# Nanobody variants against a Flavobacteriales carboxypeptidase regulatory-like domain-containing protein

Target sequence: MSQNSCEPQYISNSRVYAEGNISSVERADIAVKLFADDILISETVTNRDGNFALGGPGTSGEKTLYFNRKIISFNTSNKDCSLSYDSLSIILPAKNTSYKFPQIVLEQ

Starting nanobody, numbered sequentially rather than by an antibody scheme: QVQLVESGGGLVRTGGSLRLSCAASGSLSILNTVKWYRQAPGLQREWIATIYAGGRTAYASSVEGRFTGSRENEETVYLYLNNLEPEDTAVYYCEVFSPEEQESYWGQGTQVTVSS

The two are predicted to dock like this:
Amino acid sequence: MSQNSCEPQYISNSRVYAEGNISSVERADIAVKLFADDILISETVTNRDGNFALGGPGTSGEKTLYFNRKIISFNTSNKDCSLSYDSLSIILPAKNTSYKFPQIVLEQ
Amino acid sequence: QVQLVESGGGLVRTGGSLRLSCAASGSLSILNTVKWYRQAPGLQREWIATIYAGGRTAYASSVEGRFTGSRENEETVYLYLNNLEPEDTAVYYCEVFSPEEQESYWGQGTQVTVSS
Repeated sequence: MSQNSCEPQYISNSRVYAEGNISSVERADIAVKLFADDILISETVTNRDGNFALGGPGTSGEKTLYFNRKIISFNTSNKDCSLSYDSLSIILPAKNTSYKFPQIVLEQ
Repeated sequence: QVQLVESGGGLVRTGGSLRLSCAASGSLSILNTVKWYRQAPGLQREWIATIYAGGRTAYASSVEGRFTGSRENEETVYLYLNNLEPEDTAVYYCEVFSPEEQESYWGQGTQVTVSS
């Protein structure tokens, strides 16, 4: 069992992880990028069902989850997540290391 | 073509104030994270402020409390320079980062000169 995934035996003290589902009509192969400031930490594409998961080493600074389309709405139990001014990113509060977005709706 | 333009520099006395502007043209969005830097003659470019895409701001210790960044509209990011000192004399630059292209864009700079 190998990987670059977040296996418990390889966890560092400074990790960030985000996962979610894009519930829009077009939901597959949507690019998702995770940034700390200007530094790309991780990127992926959604699967057929609109699911994504990504993560990497944590850093100081603002973390953002970037989509190449405007975000209409999102759900999360993580307090204080908000939309960026241009609605292309979800702003992730620096206090957390794990973020879950069960439903994200993007503009078509 | 995409351009990022700083303006608002000038000559001011010690203790004075200026408002710098950073505006983008073309397809470049000023609504993403904007950083301000300055470069005094003979020195390396120094980071001084960040205005994040979500609106939070951060400052270098040399300017904290005197400089304030803000987003007051969708077209322009401002940097308010207060209680200016001769050591603040520099060319001031803004930089905007594009997450889609994973590239930064810079302006040509605006000169700030603080006289005794």

All structures and binding changes here are computed predictions, not measurements.

## Y52H and Q102E

Binder Tyr52, in CDR2, rests against target Glu62, while Gln102, in CDR3, lies against target Phe35 and Leu40. Given Y52H and Q102E, predicted binding rises sharply, and both changes are kept.

His52 retains the Glu62 contact. Glu102 stays against Phe35 and forms a salt bridge with target Lys33, despite the nearby negative charge of target Glu43. That bridge plausibly helps, though neither change is tested alone.

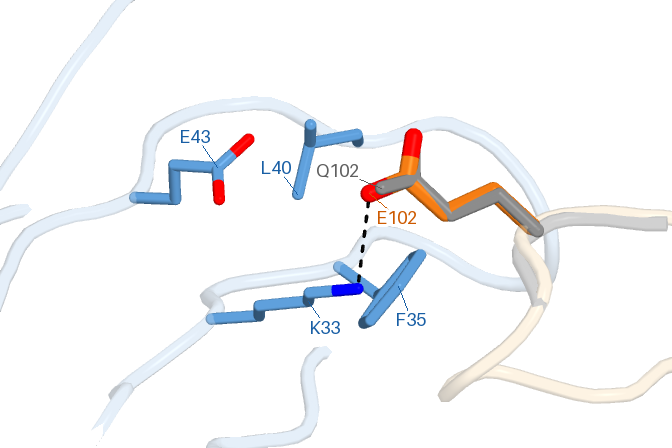
Q102E with target Lys33, Phe35, Leu40 and Glu43, showing the old side chain in gray, the new one in orange and target residues in blue. These views use one predicted model apiece and draw its polar contacts as dashes; the text follows the consensus of the predictions, so the two can differ.

## L31I and H52Y

Binder Leu31, in CDR1, sits against target Tyr85 and Asp86, and His52 meets target Glu62. With L31I and H52Y, modelled binding deteriorates versus the best design so far.

Tyr52 still meets Glu62, but Ile31 only grazes Tyr85, perhaps because its branched shape fits less well. Binder Asn32 gains hydrogen bonds to Tyr85 and Asp86, while binder Glu100 loses those to target Lys33 and Tyr66.

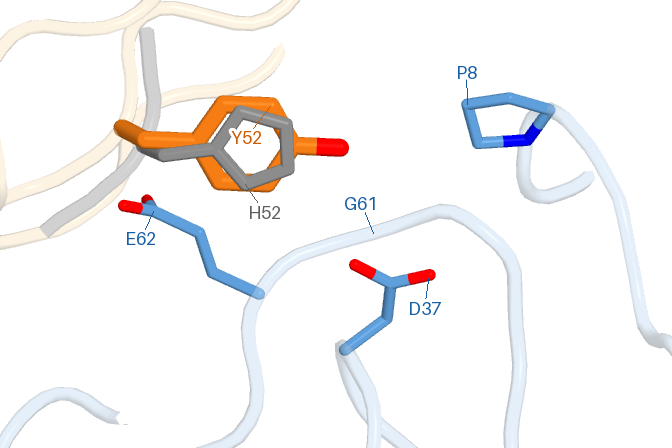
H52Y near target Asp37 and Glu62, with the old binder laid onto the new pose.

## F97H, E102G and S104T

In the binder's CDR3, Phe97 lies against target Phe35 and Asp38, Glu102 pairs with target Lys33, and Ser104 brushes Asp38. With F97H, E102G and S104T, the variant is expected to come out far behind the best design so far.

It cannot be placed reliably on the target. Losing both a hydrophobic ring and a salt bridge is a likely cause.

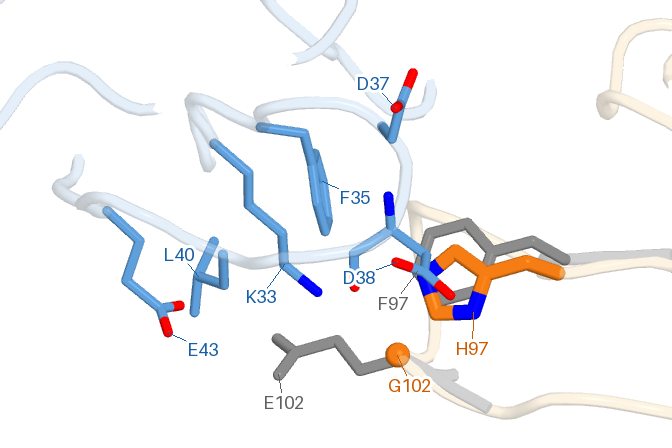
E102G and F97H laid onto the earlier design's pose, near target Lys33, Phe35 and Asp38.

## A53R

Binder Ala53, in CDR2, hydrogen-bonds to target Tyr85, backbone to backbone. Carrying A53R, the nanobody is predicted to bind less readily.

Arg53 keeps that bond and adds a salt bridge to target Asp38 and a hydrogen bond to target Thr64. These contacts look favorable and do not explain the decline.

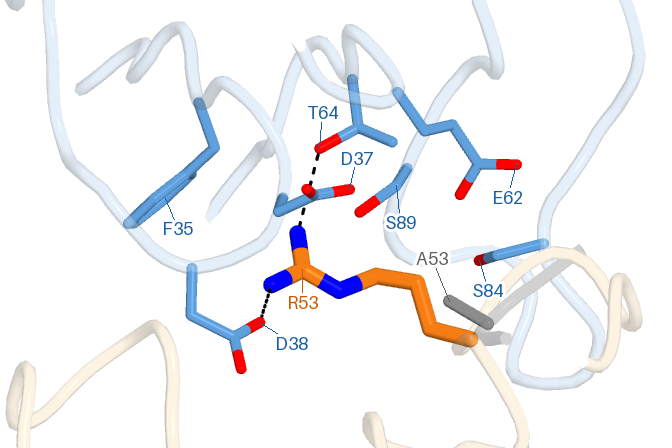
A53R with target Asp38, Glu62 and Thr64.

## R56Q and F97R

Binder Arg56, in CDR2, just reaches target Glu62, while Phe97 covers target Phe35 and Asp38. Together, R56Q and F97R strongly disfavor binding in the prediction.

No dependable binding arrangement emerges. Arginine could in principle pair with Asp38, but it probably makes a poor substitute for a phenyl ring beside Phe35.

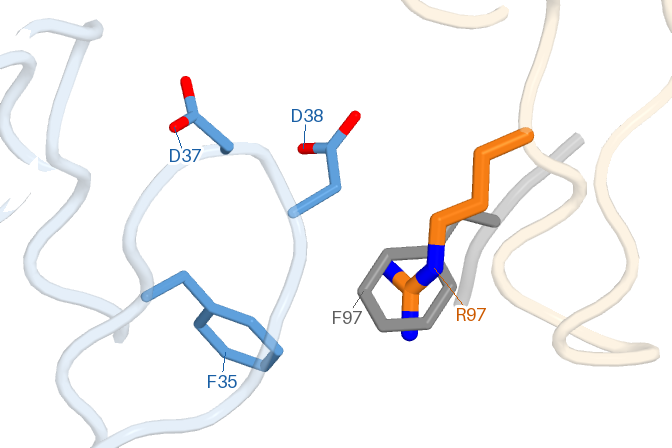
F97R with target Phe35, Asp37 and Asp38.

## L31R

L31R replaces the binder leucine lying against target Tyr85 and Asp86. For this variant, the modelled interface binds worse.

Arg31 keeps both contacts but brings a positive charge close to target Lys70, so repulsion may contribute.

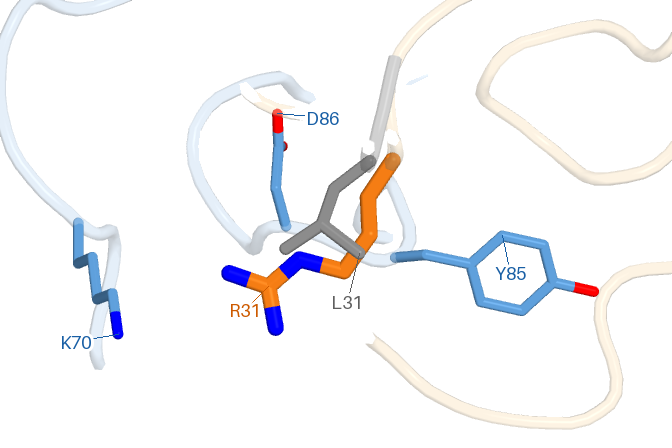
L31R with target Lys70, Tyr85 and Asp86.

## L31R, H52R and G54N

Binder Leu31 contacts target Tyr85 and Asp86, His52 contacts target Glu62, and Gly54 lightly touches target Glu62 and Ile91. Given L31R, H52R and G54N, predicted binding drops.

Arg52 forms a salt bridge with Glu62, and Asn54 leans on Ile91 and hydrogen-bonds to target Ser82. Arg31, however, loses Tyr85. Since L31R is unfavorable alone, it may outweigh the new CDR2 contacts.

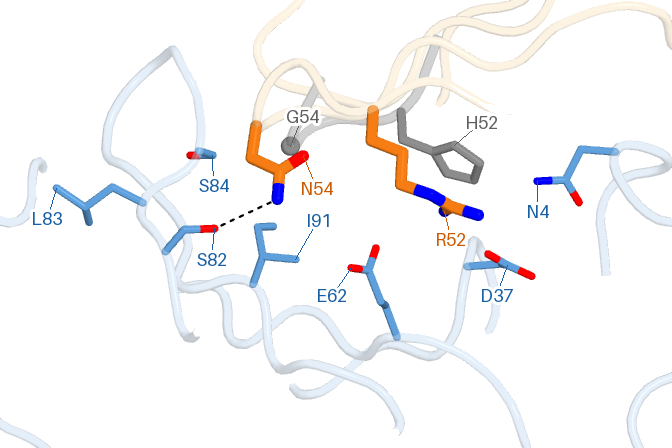
G54N and H52R with target Glu62, Ser82 and Ile91.

## E100A

Binder Glu100, in CDR3, hydrogen-bonds to target Tyr66, has a backbone hydrogen bond with target Lys33, and rests against target Asn68. With E100A, computed binding holds steady versus the best design so far, and Glu100 stays.

Ala100 makes only glancing contact with those residues. The glutamate's bonds may do little more than repay the cost of taking it out of water.

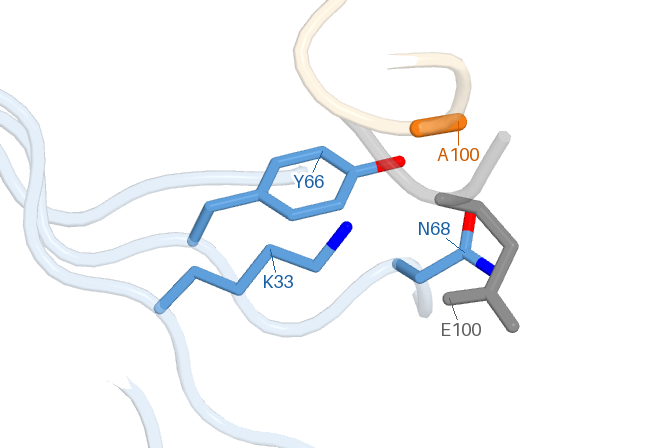
E100A with target Lys33, Tyr66 and Asn68.

## G54S

Binder Gly54, in CDR2, makes only faint contact with target Glu62 and Ile91. The G54S variant is expected to come out ahead of the best design so far, and it is carried forward.

Ser54 hydrogen-bonds to Glu62, suggesting that a small donor suits this acidic neighbor. CDR1 may also contribute: binder Ile30 now meets target Tyr85, and binder Asn32 hydrogen-bonds to the Tyr85 backbone and target Asp86.

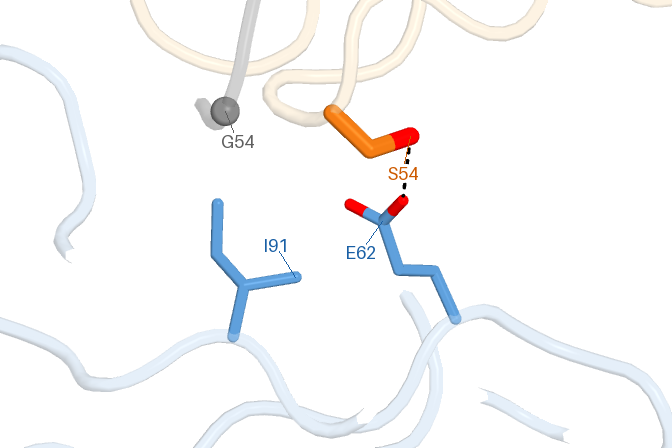
G54S with target Glu62 and Ile91.

## A58S

Binder Ala58, in CDR2, grazes target Glu7. With A58S, the nanobody is predicted to bind more readily, and the change is kept.

Ser58 has no consistent target contact, so any benefit appears indirect. Binder His52 gains a hydrogen bond to target Asp37, and binder Leu31 takes over from Ile30 against target Tyr85 and Asp86. Binder Asn32 loses its bond to Tyr85.

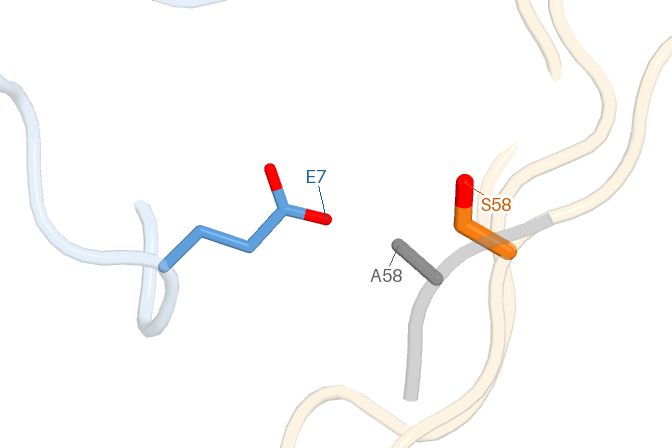
A58S with target Glu7.

## L31V, T50K and S104L

Binder Leu31 lies against target Tyr85 and Asp86, Thr50 in CDR2 hydrogen-bonds to target Glu7, and Ser104 brushes target Met1. Combined, L31V, T50K and S104L disfavor modelled binding.

Lys50 forms salt bridges with target Glu7 and Asp37, and Leu104 meets target Asp38. However, Val31 loses Tyr85 and the binder shifts on the target. The shorter side chain and altered seating may cost more than the charge pairs return.

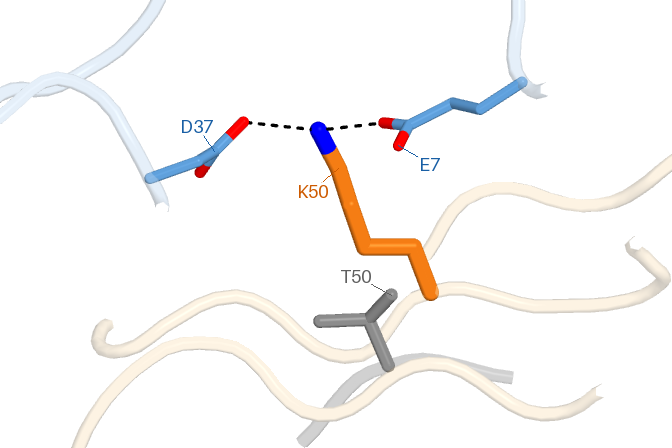
T50K with target Glu7 and Asp37.

## R56Q, E95T and F97N

Binder Arg56 grazes target Glu62. In CDR3, Glu95 sits near the like charge of target Asp38, and Phe97 contacts target Phe35 and Asp38. For the R56Q, E95T and F97N variant, the interface is predicted to bind far worse.

Its placement is uncertain. Any relief from removing Glu95's charge is probably overwhelmed by losing the aromatic ring.

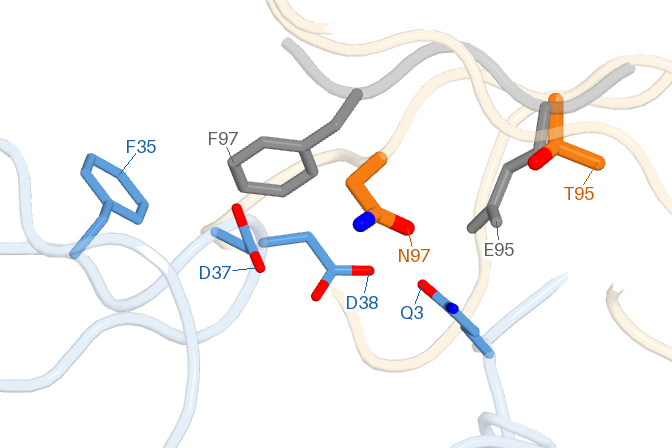
F97N and E95T laid onto the earlier design's pose, near target Phe35, Asp37 and Asp38.

## T33V, A53R and S98D

Binder Thr33, in CDR1, just reaches target Asp37. Ala53 now has a backbone hydrogen bond with target Glu62, and Ser98, in CDR3, has no lasting target contact. Given T33V, A53R and S98D, predicted binding rises, and all three are kept.

Val33 settles against Asp37. Arg53 keeps the backbone bond and both leans on and hydrogen-bonds to target Thr64. Asp98 finds no steady partner, and binder Glu100 lies less closely against target Tyr66. A53R alone was unfavorable earlier, so either its surroundings now suit it or the other changes compensate.

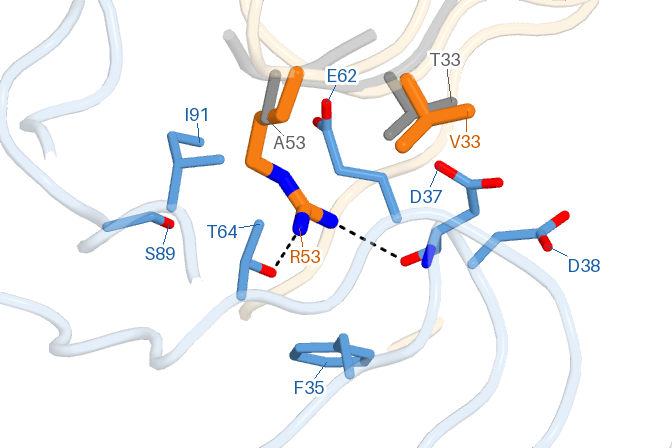
A53R and T33V with target Asp37, Glu62 and Thr64.

## T50L, R53P and S104E

Binder Thr50 hydrogen-bonds to target Glu7, Arg53 bonds to target Glu62 and Thr64, and Ser104 lightly touches target Asp38. With T50L, R53P and S104E, computed binding deteriorates steeply versus the best design so far.

No trustworthy complex emerges. Each change could contribute: leucine removes a hydroxyl, proline constrains the loop and lacks a backbone NH, and glutamate may repel Asp38.

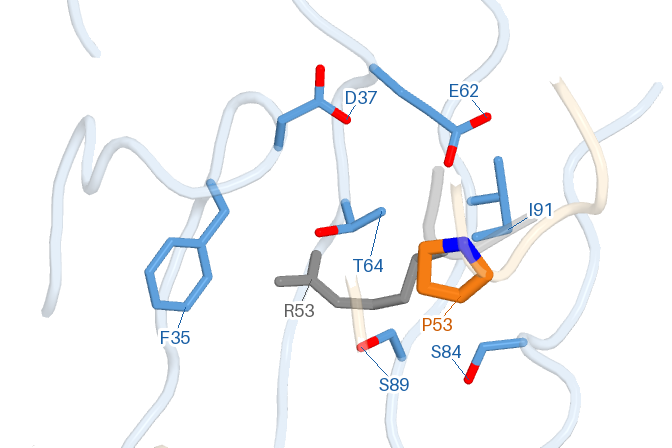
R53P laid onto the earlier design's pose, near target Glu62 and Thr64.

## L31D, F97L and E102S

Binder Leu31 contacts target Tyr85 and Asp86, Phe97 contacts target Phe35 and Asp38, and Glu102 pairs with target Lys33. With L31D, F97L and E102S, the variant is expected to fall far behind the best design so far.

Its position on the target is unresolved. Likely costs include an acid beside Asp86, a lost aromatic face and a missing salt bridge.

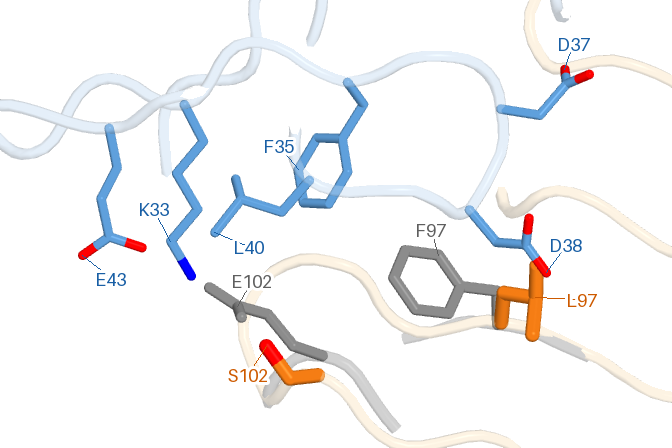
E102S and F97L laid onto the earlier design's pose, near target Lys33, Phe35 and Asp38.

## S54R and P99L

Binder Ser54 hydrogen-bonds to target Glu62 and touches target Ile91. Pro99, in CDR3, nestles against target Phe35 and Tyr66 and has a backbone hydrogen bond with target Lys33. Carrying S54R and P99L, the nanobody is predicted to bind far less readily.

The new contacts cannot be read reliably. Arginine may crowd position 54, while leucine gives up the rigid ring that probably shapes CDR3 against the target's aromatics.

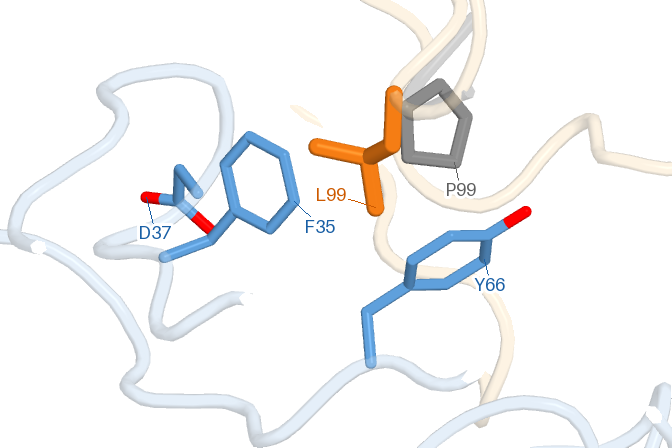
P99L laid onto the earlier design's pose, near target Phe35, Asp37 and Tyr66.

## E95N and E100W

Binder Glu95 lies near target Asp38, and Glu100 bonds to target Lys33 and Tyr66. E95N and E100W within CDR3 strongly disfavor predicted binding.

Asn95 makes no steady contact, while Trp100 spreads across target Ala31, Lys33, Tyr66, Phe67 and Asn68 without the former hydrogen bonds. Binder Arg53 also loses its backbone bond with target Glu62. Because alanine is tolerated at 100, tryptophan's bulk or the change at 95 is a likelier cause than the loss of Glu100.

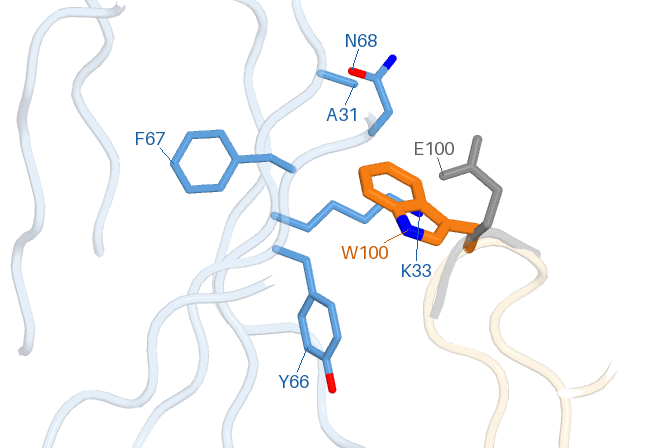
E100W with target Ala31, Lys33, Tyr66, Phe67 and Asn68.

## T33V, Y52H, A53R, G54S, A58S, S98D and Q102E together

The best design overall carries these changes. Its modelled interface is confident, and it is predicted to bind far better than the starting nanobody.

Final sequence: QVQLVESGGGLVRTGGSLRLSCAASGSLSILNVVKWYRQAPGLQREWIATIHRSGRTSYASSVEGRFTGSRENEETVYLYLNNLEPEDTAVYYCEVFDPEEEESYWGQGTQVTVSS

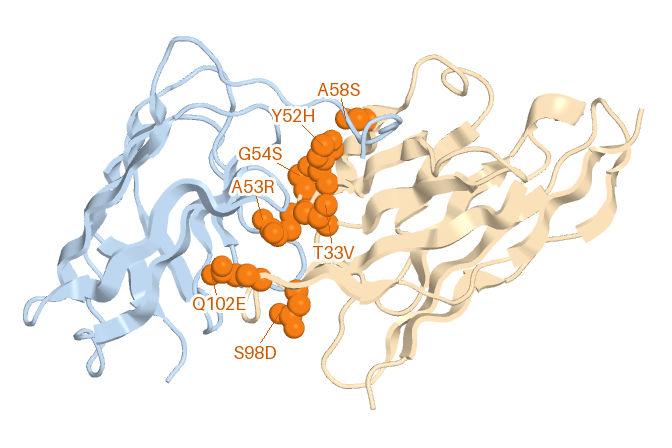
The final complex, with the target pale blue, the binder pale orange and side chains that differ from the start as orange spheres.

The predictions favor a CDR3 that sets rings, Phe97 and Pro99, against the target's Phe35 and Tyr66 patch, with an acid at 102 facing target Lys33. Every variant replacing Phe97, Pro99 or Glu102 fares far worse, though always alongside other changes. At binder position 31, leucine is the preferred partner for target Tyr85.

Along the target's acidic surface, the predictions favor modest hydrogen-bond donors in CDR2: Thr50 for target Glu7, His52 for target Asp37 and Ser54 for target Glu62. Binder Ser58 seems to help indirectly, and the value of Arg53 may depend on context. The final model also relies on untested positions, with binder Lys35 bridging target Glu7 and Asp38, and framework Trp47 lying along target Ser5 to Pro8.

Binder position 100 tolerates alanine, but the predictions argue against arginine at 31 and, less directly, tryptophan at 100 or proline at 53. They also caution against adding positive charge simply because the target is acidic, since several variants gain salt bridges and still lose predicted binding.